A nanobody against Methanoregula boonei phosphoribosyl-ATP pyrophosphatase

The surface this nanobody covers is mostly helical. It offers an aromatic patch, a short stretch of exposed backbone and hydroxyl groups where a loop enters a helix, and a charged flank with lysines on one side and acidic residues on the other.

Target sequence: MTHEGKEPVDLRVIRELWGVICERADCPDENSYTSRLLQDVKGIDKVLEKVGEESTEFILAVKNGVPERTTEEAADLFFHVLVALRAADVDLSGVIRELERRRK

Starting nanobody: QVQLQESGGGLVQPGGSLRLSCAASGFTFSKSDMNWVRQAPEKGLEWVSAIDGRSGDTYYKDSVKGRFTVSRDNAKNTLYLQMNSLKPEDAAQYYCAKSDFFLDNLFAYRGQGTQVTVSS

Modelled complex:
């Protein structure tokens, strides 16, 4: 229930970000941060390192009570989880369907 | 607001050395992946080197590998590029750059640059 009832959270940016990530995986670009991650000599381990790092930073930001840092670290974590999904050939729609399945 | 200010450029003879510095502010430097890029006259931007914010992993374009060393001092919010054995083809305006993952651009933010000239 939203007492304000005015405006739900807009998730368009996540859809757009996923689109960019998929495009860079299919058509690497030398100026792309995503392409650099996906093409790292460590393979998927580079992306997984980033996920681990951002997870830790997020936990610390929450524990330290720093709202701006918490927001930044959450955004960083979201991004790198999406890159990890693509690196593992897991489509975001599958994750969304799993969440929807659990609500029923 | 992201601010980057490069310094340390100058005129040097072939085979010489320079150390570039980049003072950073307006973002959490210690977690940020940083890049050096350069631009020769009438050329596009060319990526030169990168250093990961957390892991400290370093990366180099093949043509500078073994001659250039990127480093950072997180306590001073400063990025460095040590350039040794400079060649005429290294002459360019050098920029310090911060990536933006949403824009998916390694060079989303950069300073004014510092000029490196290599001539006898």
């Amino acid at each position: 229930m939203t007492h304000e009832g005015k405006e739900p959270v807009d998730l368009r940016v996540i859809r757009e970000l996923w689109g960019v990530i998929c495009e860079r995986a299919d058509c690497p670009d030398e100026n792309s941060y995503t392409s650099r991650l996906l093409q790292d000599v460590k393979g998927i381990d580079k992306v997984l390192e980033k996920v681990g790092e951002e997870s830790t930073e997020f936990i610390l930001a929450v524990k330290n009570g720093v709202p701006e840092r918490t927001t930044e670290e959450a955004a960083d974590l979201f991004f790198h989880v999406l890159v990890a999904l693509r690196a593992a050939d897991v489509d975001l729609s599958g994750v969304i369907r799993e969440l929807e399945r659990r609500r029923k | 607001q992201v601010q980057l200010q490069e310094s340390g450029g100058g005129l040097v003879q072939p085979g010489g050395s320079l150390r570039l510095s980049c003072a950073a502010s307006g973002f959490t430097f210690s977690k940020s992946d940083m890049n050096w890029v350069r631009q020769a006259p009438e050329k596009g931007l060319e990526w030169v080197s990168a250093i990961d914010g957390r892991s400290g992993d370093t990366y180099y374009k093949d043509s500078v590998k073994g001659r250039f060393t990127v480093s950072r001092d997180n306590a001073k919010n400063t990025l460095y590029l040590q350039m040794n054995s400079l060649k005429p083809e290294d002459a360019a305006q050098y920029y310090c750059a911060k990536s933006d993952f949403f824009l998916d651009n390694l060079f989303a933010y950069r300073g004014q640059g510092t000029q490196v000239t290599v001539s006898s």

Positions count from 1 along these sequences, not by Kabat or IMGT. The binder's third loop, CDR3, covers the aromatic patch at target Y33 and F79 and follows the stretch from target N31 to T34. In CDR2, binder D52 and D57 face target K42, K46 and K50, while CDR1 reaches target K50, R69, E73 and D76.

All structures here are predictions, and designs are ranked by a computed score, not by experiment. Each variant is built on the best design so far and compared with it. In close-ups, the old side chain is gray, the new one orange and the target's residues blue.

The first variant combines D33E and F101P. Binder D33 formed a salt bridge with target K50, and F101 lay against target Y33, D76 and F79. The ranking barely moved. The longer E33 pairs with target R36 instead and touches target Y33. Proline keeps both aromatic contacts, while binder F102 shifts from target V13 toward A75 and F79. These exchanges may roughly cancel.

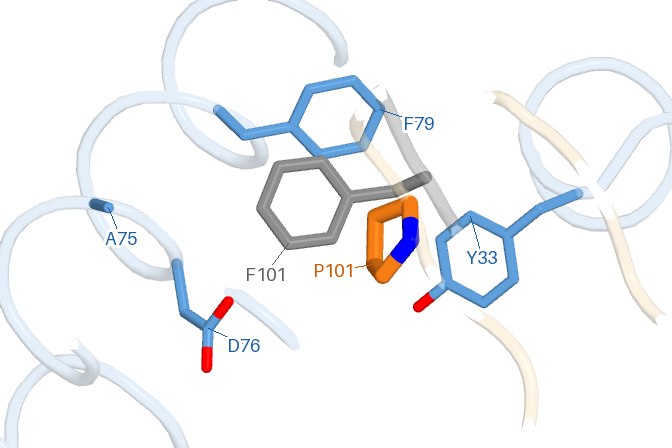
F101P beside target Y33, A75, D76 and F79. Only one of the repeated predictions is pictured each time, with dashes for its possible hydrogen bonds; the description keeps to bonds found in a majority of the models.

R54S shortens a CDR2 arginine that rested on target E53 and paired with target E57 and E73. It ranked about the same. Serine gives up the salt bridges but stays against E53 and hydrogen-bonds to it. Charge pairs near solvent often contribute little, because water competes for both partners, and that may apply here.

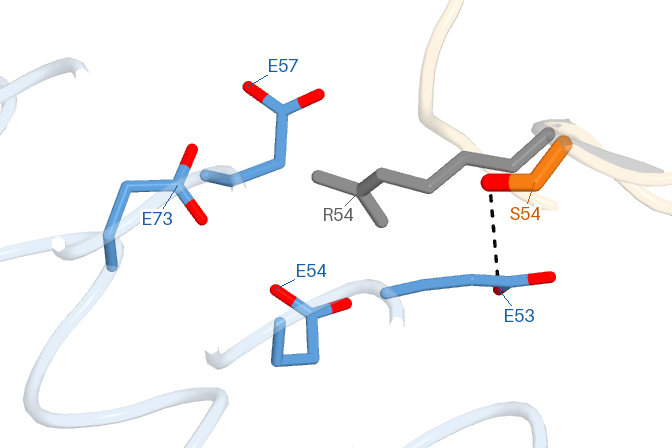
R54S with target E53, E54, E57 and E73.

R54K changes the same arginine, now alongside D104M. Binder D104 sat against target V20, formed a salt bridge with R24, and hydrogen-bonded to target S32 and T34 and to the backbone of Y33 and T34. The pair ranked worse. The nanobody could not be placed reliably, so there are no new contacts to read. Lysine preserves the charge at a position that tolerated serine, which makes the lost carboxylate the likelier cause.

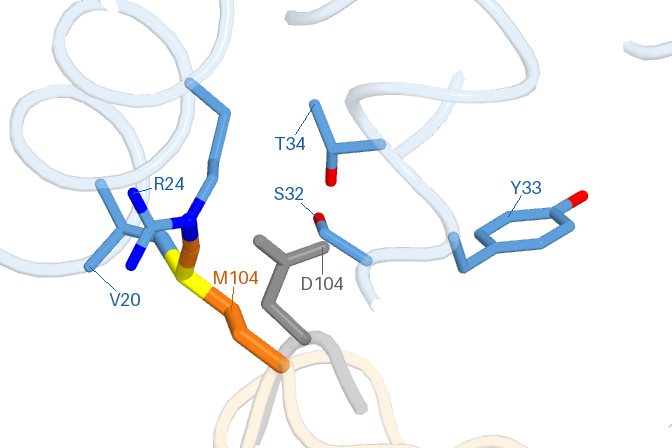
D104M with target V20, R24, S32, Y33 and T34.

T28S and L106A trim two side chains. Binder T28 hydrogen-bonded to target R69, while L106 lay along target N31, S32 and Y33 and shared a backbone hydrogen bond with N31. The result was roughly level. S28 has no lasting contact and A106 only grazes N31, suggesting that neither original side chain is essential in this design.

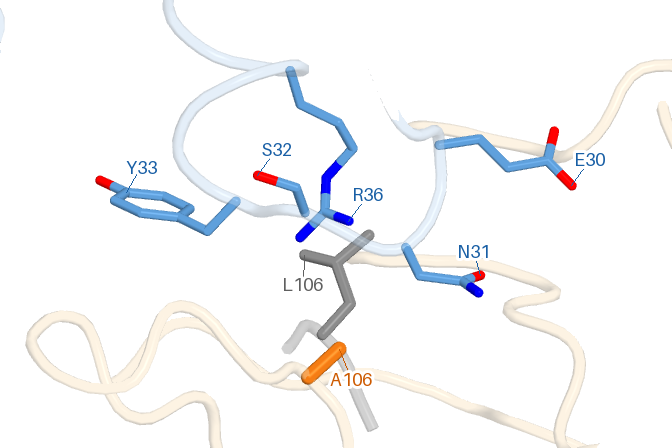
L106A beside target E30, N31, S32, Y33 and R36.

F101V and N105S both fall in CDR3. The phenylalanine covered target Y33, D76 and F79, and the asparagine only brushed target N31 and Y33. This variant ranked better and became the running best. Valine keeps Y33 and F79 and trades D76 for target H80, while serine remains peripheral. A compact nonpolar group may fit the aromatic patch more easily than another ring, although the two edits cannot be separated.

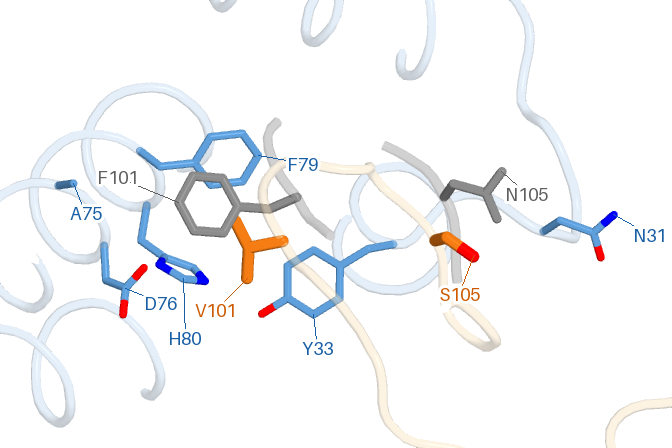
F101V and N105S with target N31, Y33, A75, D76, F79 and H80.

Next come T28Y and D104I. Binder T28 now barely reached target R69, while D104 still held target R24 and the stretch from S32 to T34. The variant ranked far worse, and the prediction gave no dependable arrangement of the complex. Isoleucine's side chain can neither pair with arginine nor accept hydrogen bonds, which is a plausible cause, though the bulky tyrosine may contribute.

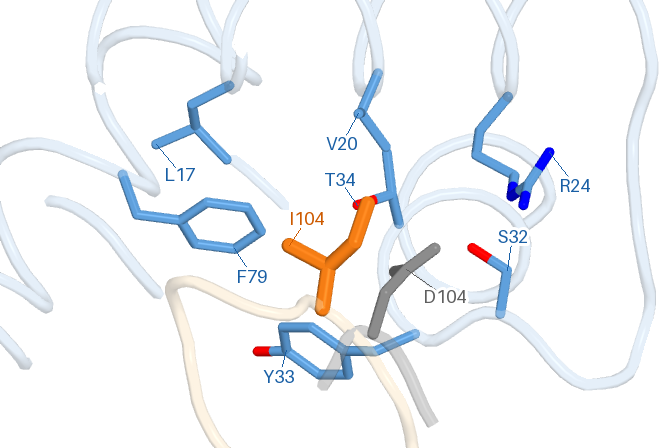
D104I among target L17, V20, R24, S32, Y33, T34 and F79.

R54G removes a side chain that, in the current design, leaned on target E53 and formed a salt bridge with target E57. The rank was about unchanged. Glycine hardly touches E53. Together with the serine variant, this suggests that the arginine adds little, however convincing its contacts look.

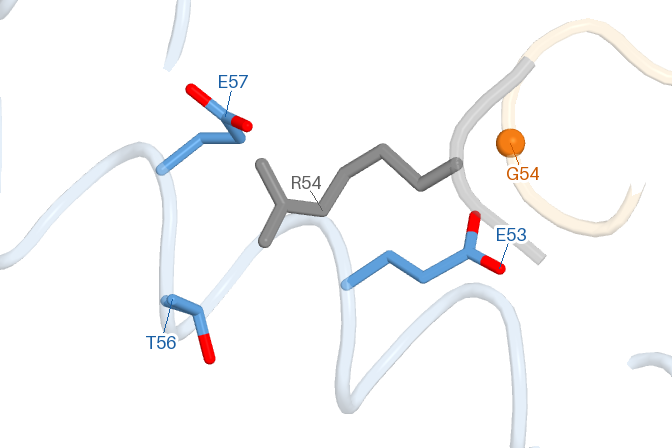
R54G beside target E53, T56 and E57.

F29I alters a CDR1 residue that had no consistent contact with the target. It ranked about the same. Isoleucine makes none either. This position usually points into the nanobody's own fold, where another hydrophobic side chain may serve adequately.

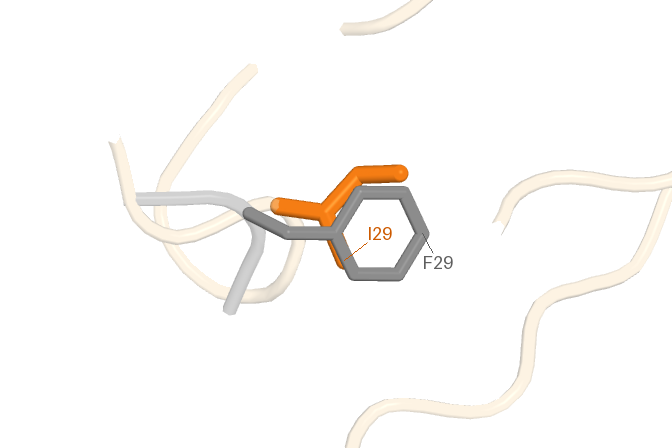
F29I, with no target residue close enough to be drawn.

V101F restores the original ring, together with L106A. Binder V101 touched target Y33, F79 and H80, and L106 ran along target N31, S32, Y33 and R36. The pair ranked worse, and its placement on the target was uncertain. Since L106A was tolerated earlier, crowding by phenylalanine is a reasonable suspicion, but the leucine may also matter more in this background.

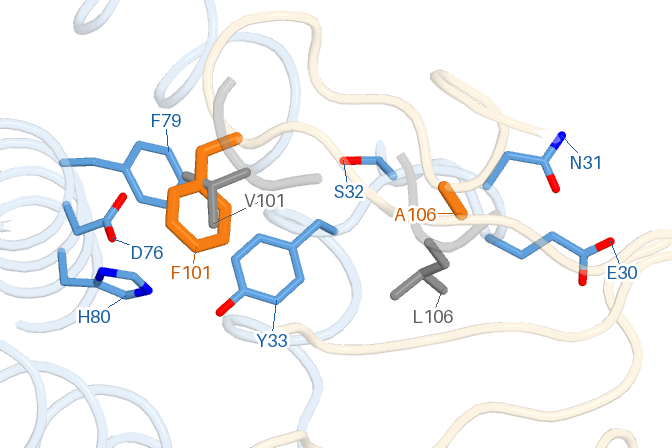
V101F and L106A with target E30, N31, S32, Y33, D76, F79 and H80.

F107M replaces a CDR3 ring that rested on target N31. It ranked better and became the new best. Methionine rests on the same residue, so the contacts do not explain the improvement. A flexible chain might settle more easily beside the target's loop.

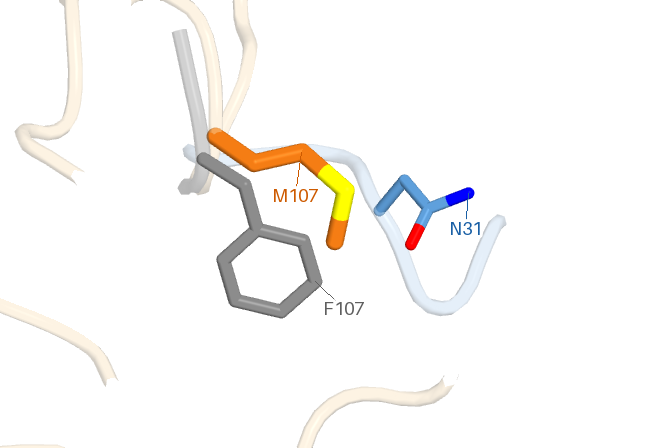
F107M against target N31.

D57S and S105R both make the binder more positive. Binder D57 paired with target K42 and K46, despite the nearby negative charge of target E49, and S105 skimmed target N31 and Y33. The variant ranked far worse. No trustworthy pose emerged. Serine cannot balance the lysines' charge, and arginine may be too large for position 105, so either edit could be responsible.

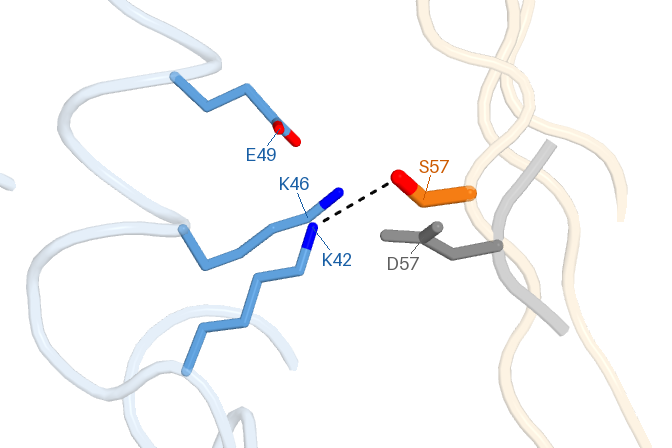
D57S with target K42, K46 and E49.

K31V is paired with A50Y. Binder K31 made salt bridges to target E54, E73 and D76, while A50 just reached target R36. This ranked worse. Valine only brushes target R69, and tyrosine makes slight contact with target Y33, R36 and K50. Binder R54 picks up E54 and E73, but V101 loses target H80. Removing a positive charge from an acidic patch may be costly, as may adding a ring that finds little to pack on.

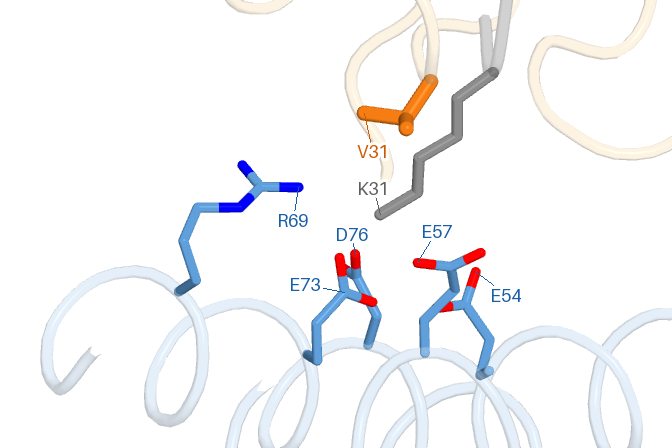
K31V with target E54, E57, R69, E73 and D76.

Y59W and L106N come together. Binder Y59 hydrogen-bonded to target D40, and L106 lay over target N31, S32, Y33 and R36. The ranking stayed about level. Tryptophan keeps the D40 bond and packs against target R36, D40 and K46. Asparagine retains the backbone link to N31 and adds hydrogen bonds to R36 and the target backbone from E30 to S32. New polar contacts must repay the cost of shedding water, which may be why the richer network brought no advance.

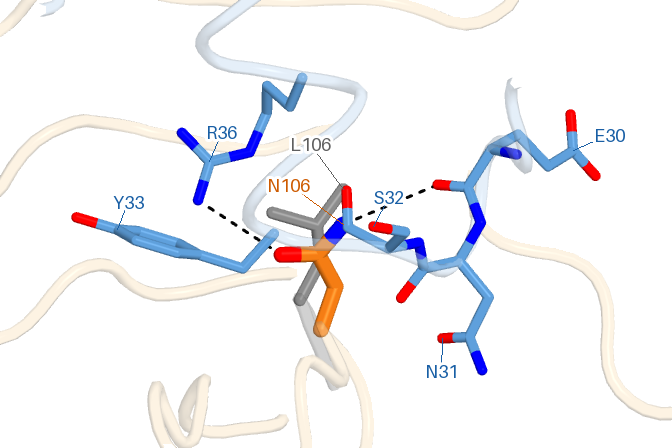
L106N beside target E30, N31, S32, Y33 and R36.

D33W puts a large ring in place of the aspartate that paired with target K50. It ranked about the same. Tryptophan spreads over target Y33, R36, L37 and K50, but the salt bridge goes. Binder V101 also loses target H80, D104 loses a backbone bond to Y33, and L106 loses R36. The added packing seems to be offset by disturbance to its neighbors.

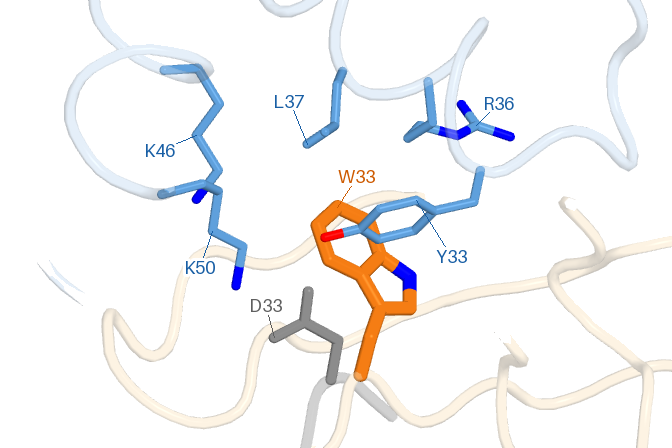
D33W among target Y33, R36, L37, K46 and K50.

V101P and F102V change adjacent CDR3 residues. V101 sat on target Y33, F79 and H80, and F102 on target A75 and D76. The pair ranked far better and took the lead. Proline keeps the same partners, V102 only grazes target L17, A75, D76 and F79, and binder T28 regains its hydrogen bond to target R69. Proline may stiffen the loop in a suitable shape while the smaller neighbor relieves crowding. Neither edit can take sole credit, and proline brought no improvement when tried earlier with D33E and with F102 still present.

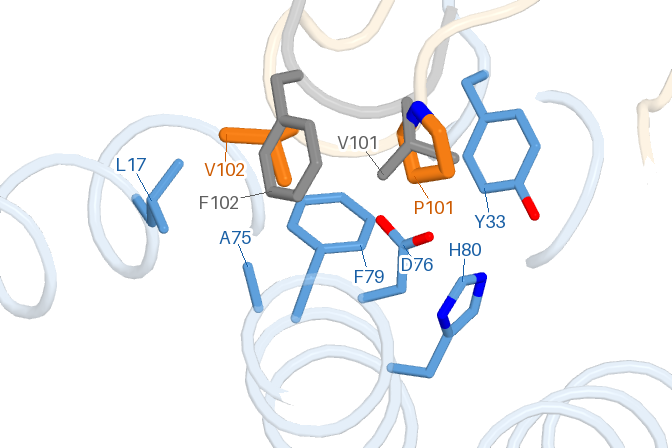
V101P and F102V with target L17, Y33, A75, D76, F79 and H80.

D104T exchanges a carboxylate for a hydroxyl-bearing side chain. The aspartate touched target V20, paired with R24 and hydrogen-bonded along target S32 to T34. The variant ranked far worse. Threonine still bonds to S32, T34 and the nearby backbone, but the salt bridge and V20 contact vanish, as does binder T28's bond to target R69. This single edit suggests that hydrogen bonding alone is insufficient here and that the negative charge matters.

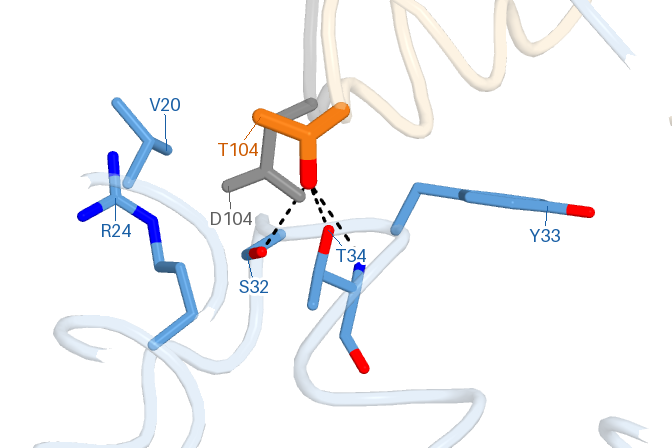
D104T with target V20, R24, S32, Y33 and T34.

T28Y returns, this time with S105V. Binder T28 hydrogen-bonded to target R69, and S105 lightly touched target N31 and Y33. The result ranked far worse. Tyrosine lies against R69 without the hydrogen bond, and valine stays as peripheral as serine. The contacts explain little, since that bond was lost earlier with no clear penalty. Bulk at 28 or a branched residue straining the loop at 105 could be involved.

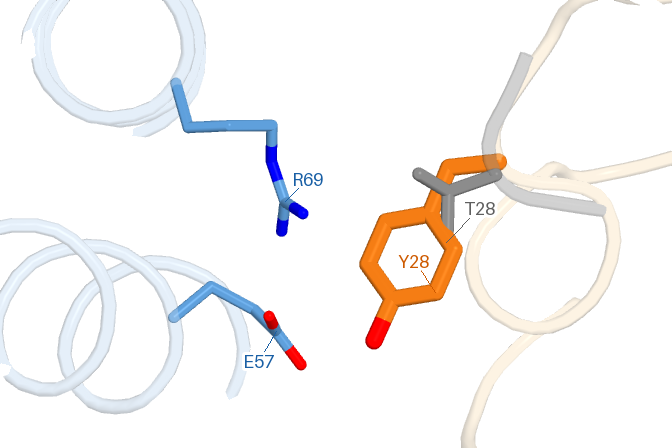
T28Y beside target E57 and R69.

P101R places a long, charged side chain where proline met target Y33, F79 and H80. It ranked far worse. Arginine keeps those contacts, hydrogen-bonds to Y33 and forms salt bridges with target E54 and D76. However, it also approaches the positive target K50, and binder T28 loses its bond to R69. Repulsion, the cost of burying a charge and a looser loop probably outweigh the additions.

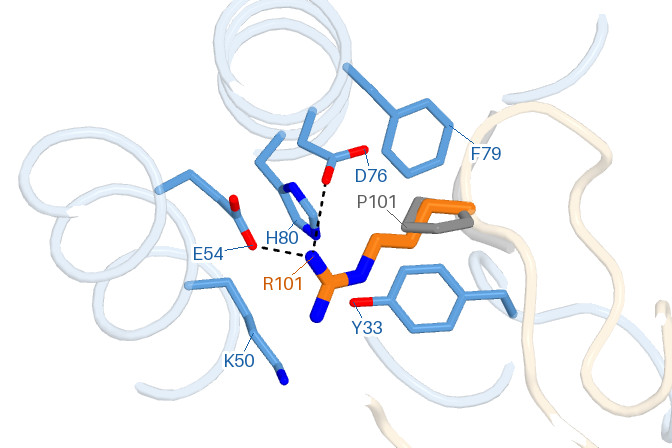
P101R with target Y33, K50, E54, D76 and F79.

T28E puts an acid in place of the threonine that hydrogen-bonded to target R69. It ranked about the same. Glutamate lies against R69 and forms a salt bridge with it, apparently exchanging one modest polar contact for another of similar worth.

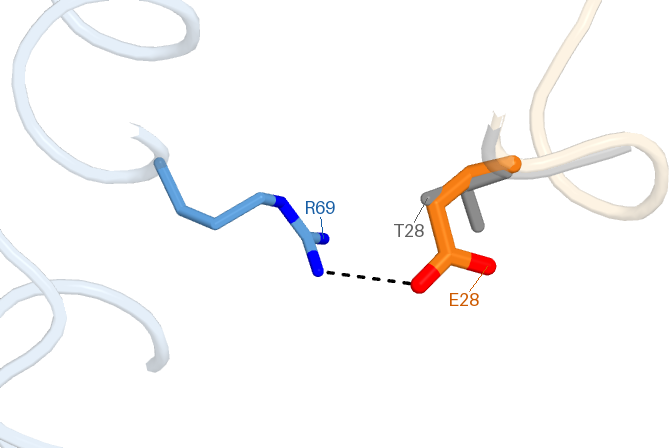
T28E beside target R69.

The best design overall is the one produced by V101P and F102V. It ranked far better than the start and has a confidently predicted interface. Its differences from the start, F101P, F102V, N105S and F107M, all lie in CDR3.

Final nanobody: QVQLQESGGGLVQPGGSLRLSCAASGFTFSKSDMNWVRQAPEKGLEWVSAIDGRSGDTYYKDSVKGRFTVSRDNAKNTLYLQMNSLKPEDAAQYYCAKSDPVLDSLMAYRGQGTQVTVSS

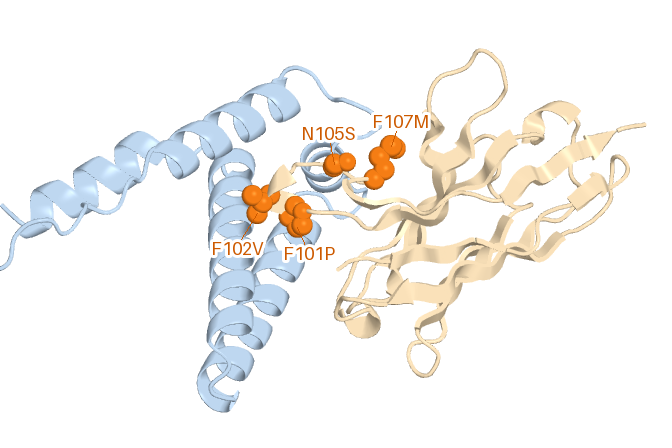
The whole final complex, with the target pale blue, the binder pale orange and the side chains that differ from the start as orange spheres.

Against this target, the predictions favor a CDR3 with a charged anchor and compact packing. Binder position 104 should hold aspartate, which pairs with target R24 while bonding along S32 to T34. Every variant that replaced it ranked lower. Position 101 suits a small nonpolar residue against target Y33, F79 and H80, with proline next to V102 the best combination tried. Methionine is preferred to phenylalanine at 107, and serine is the safest choice at 105, although that position was never changed alone.

Around this core, the top design matches the target's charges. Binder D33, D52 and D57 face the target's lysines, and binder K31 meets an acidic partner, target E57. The evidence here is less direct, because D52 was never varied, D57 and K31 changed only in paired edits, and D33 could be replaced. Binder positions 54, 59 and 106 also allowed alternatives, and 28 accepted serine or glutamate, though both variants with tyrosine there fell sharply. The predictions argue against an uncharged residue at 104 or arginine at 101 and, more tentatively, against stripping the charge from binder position 31 or 57.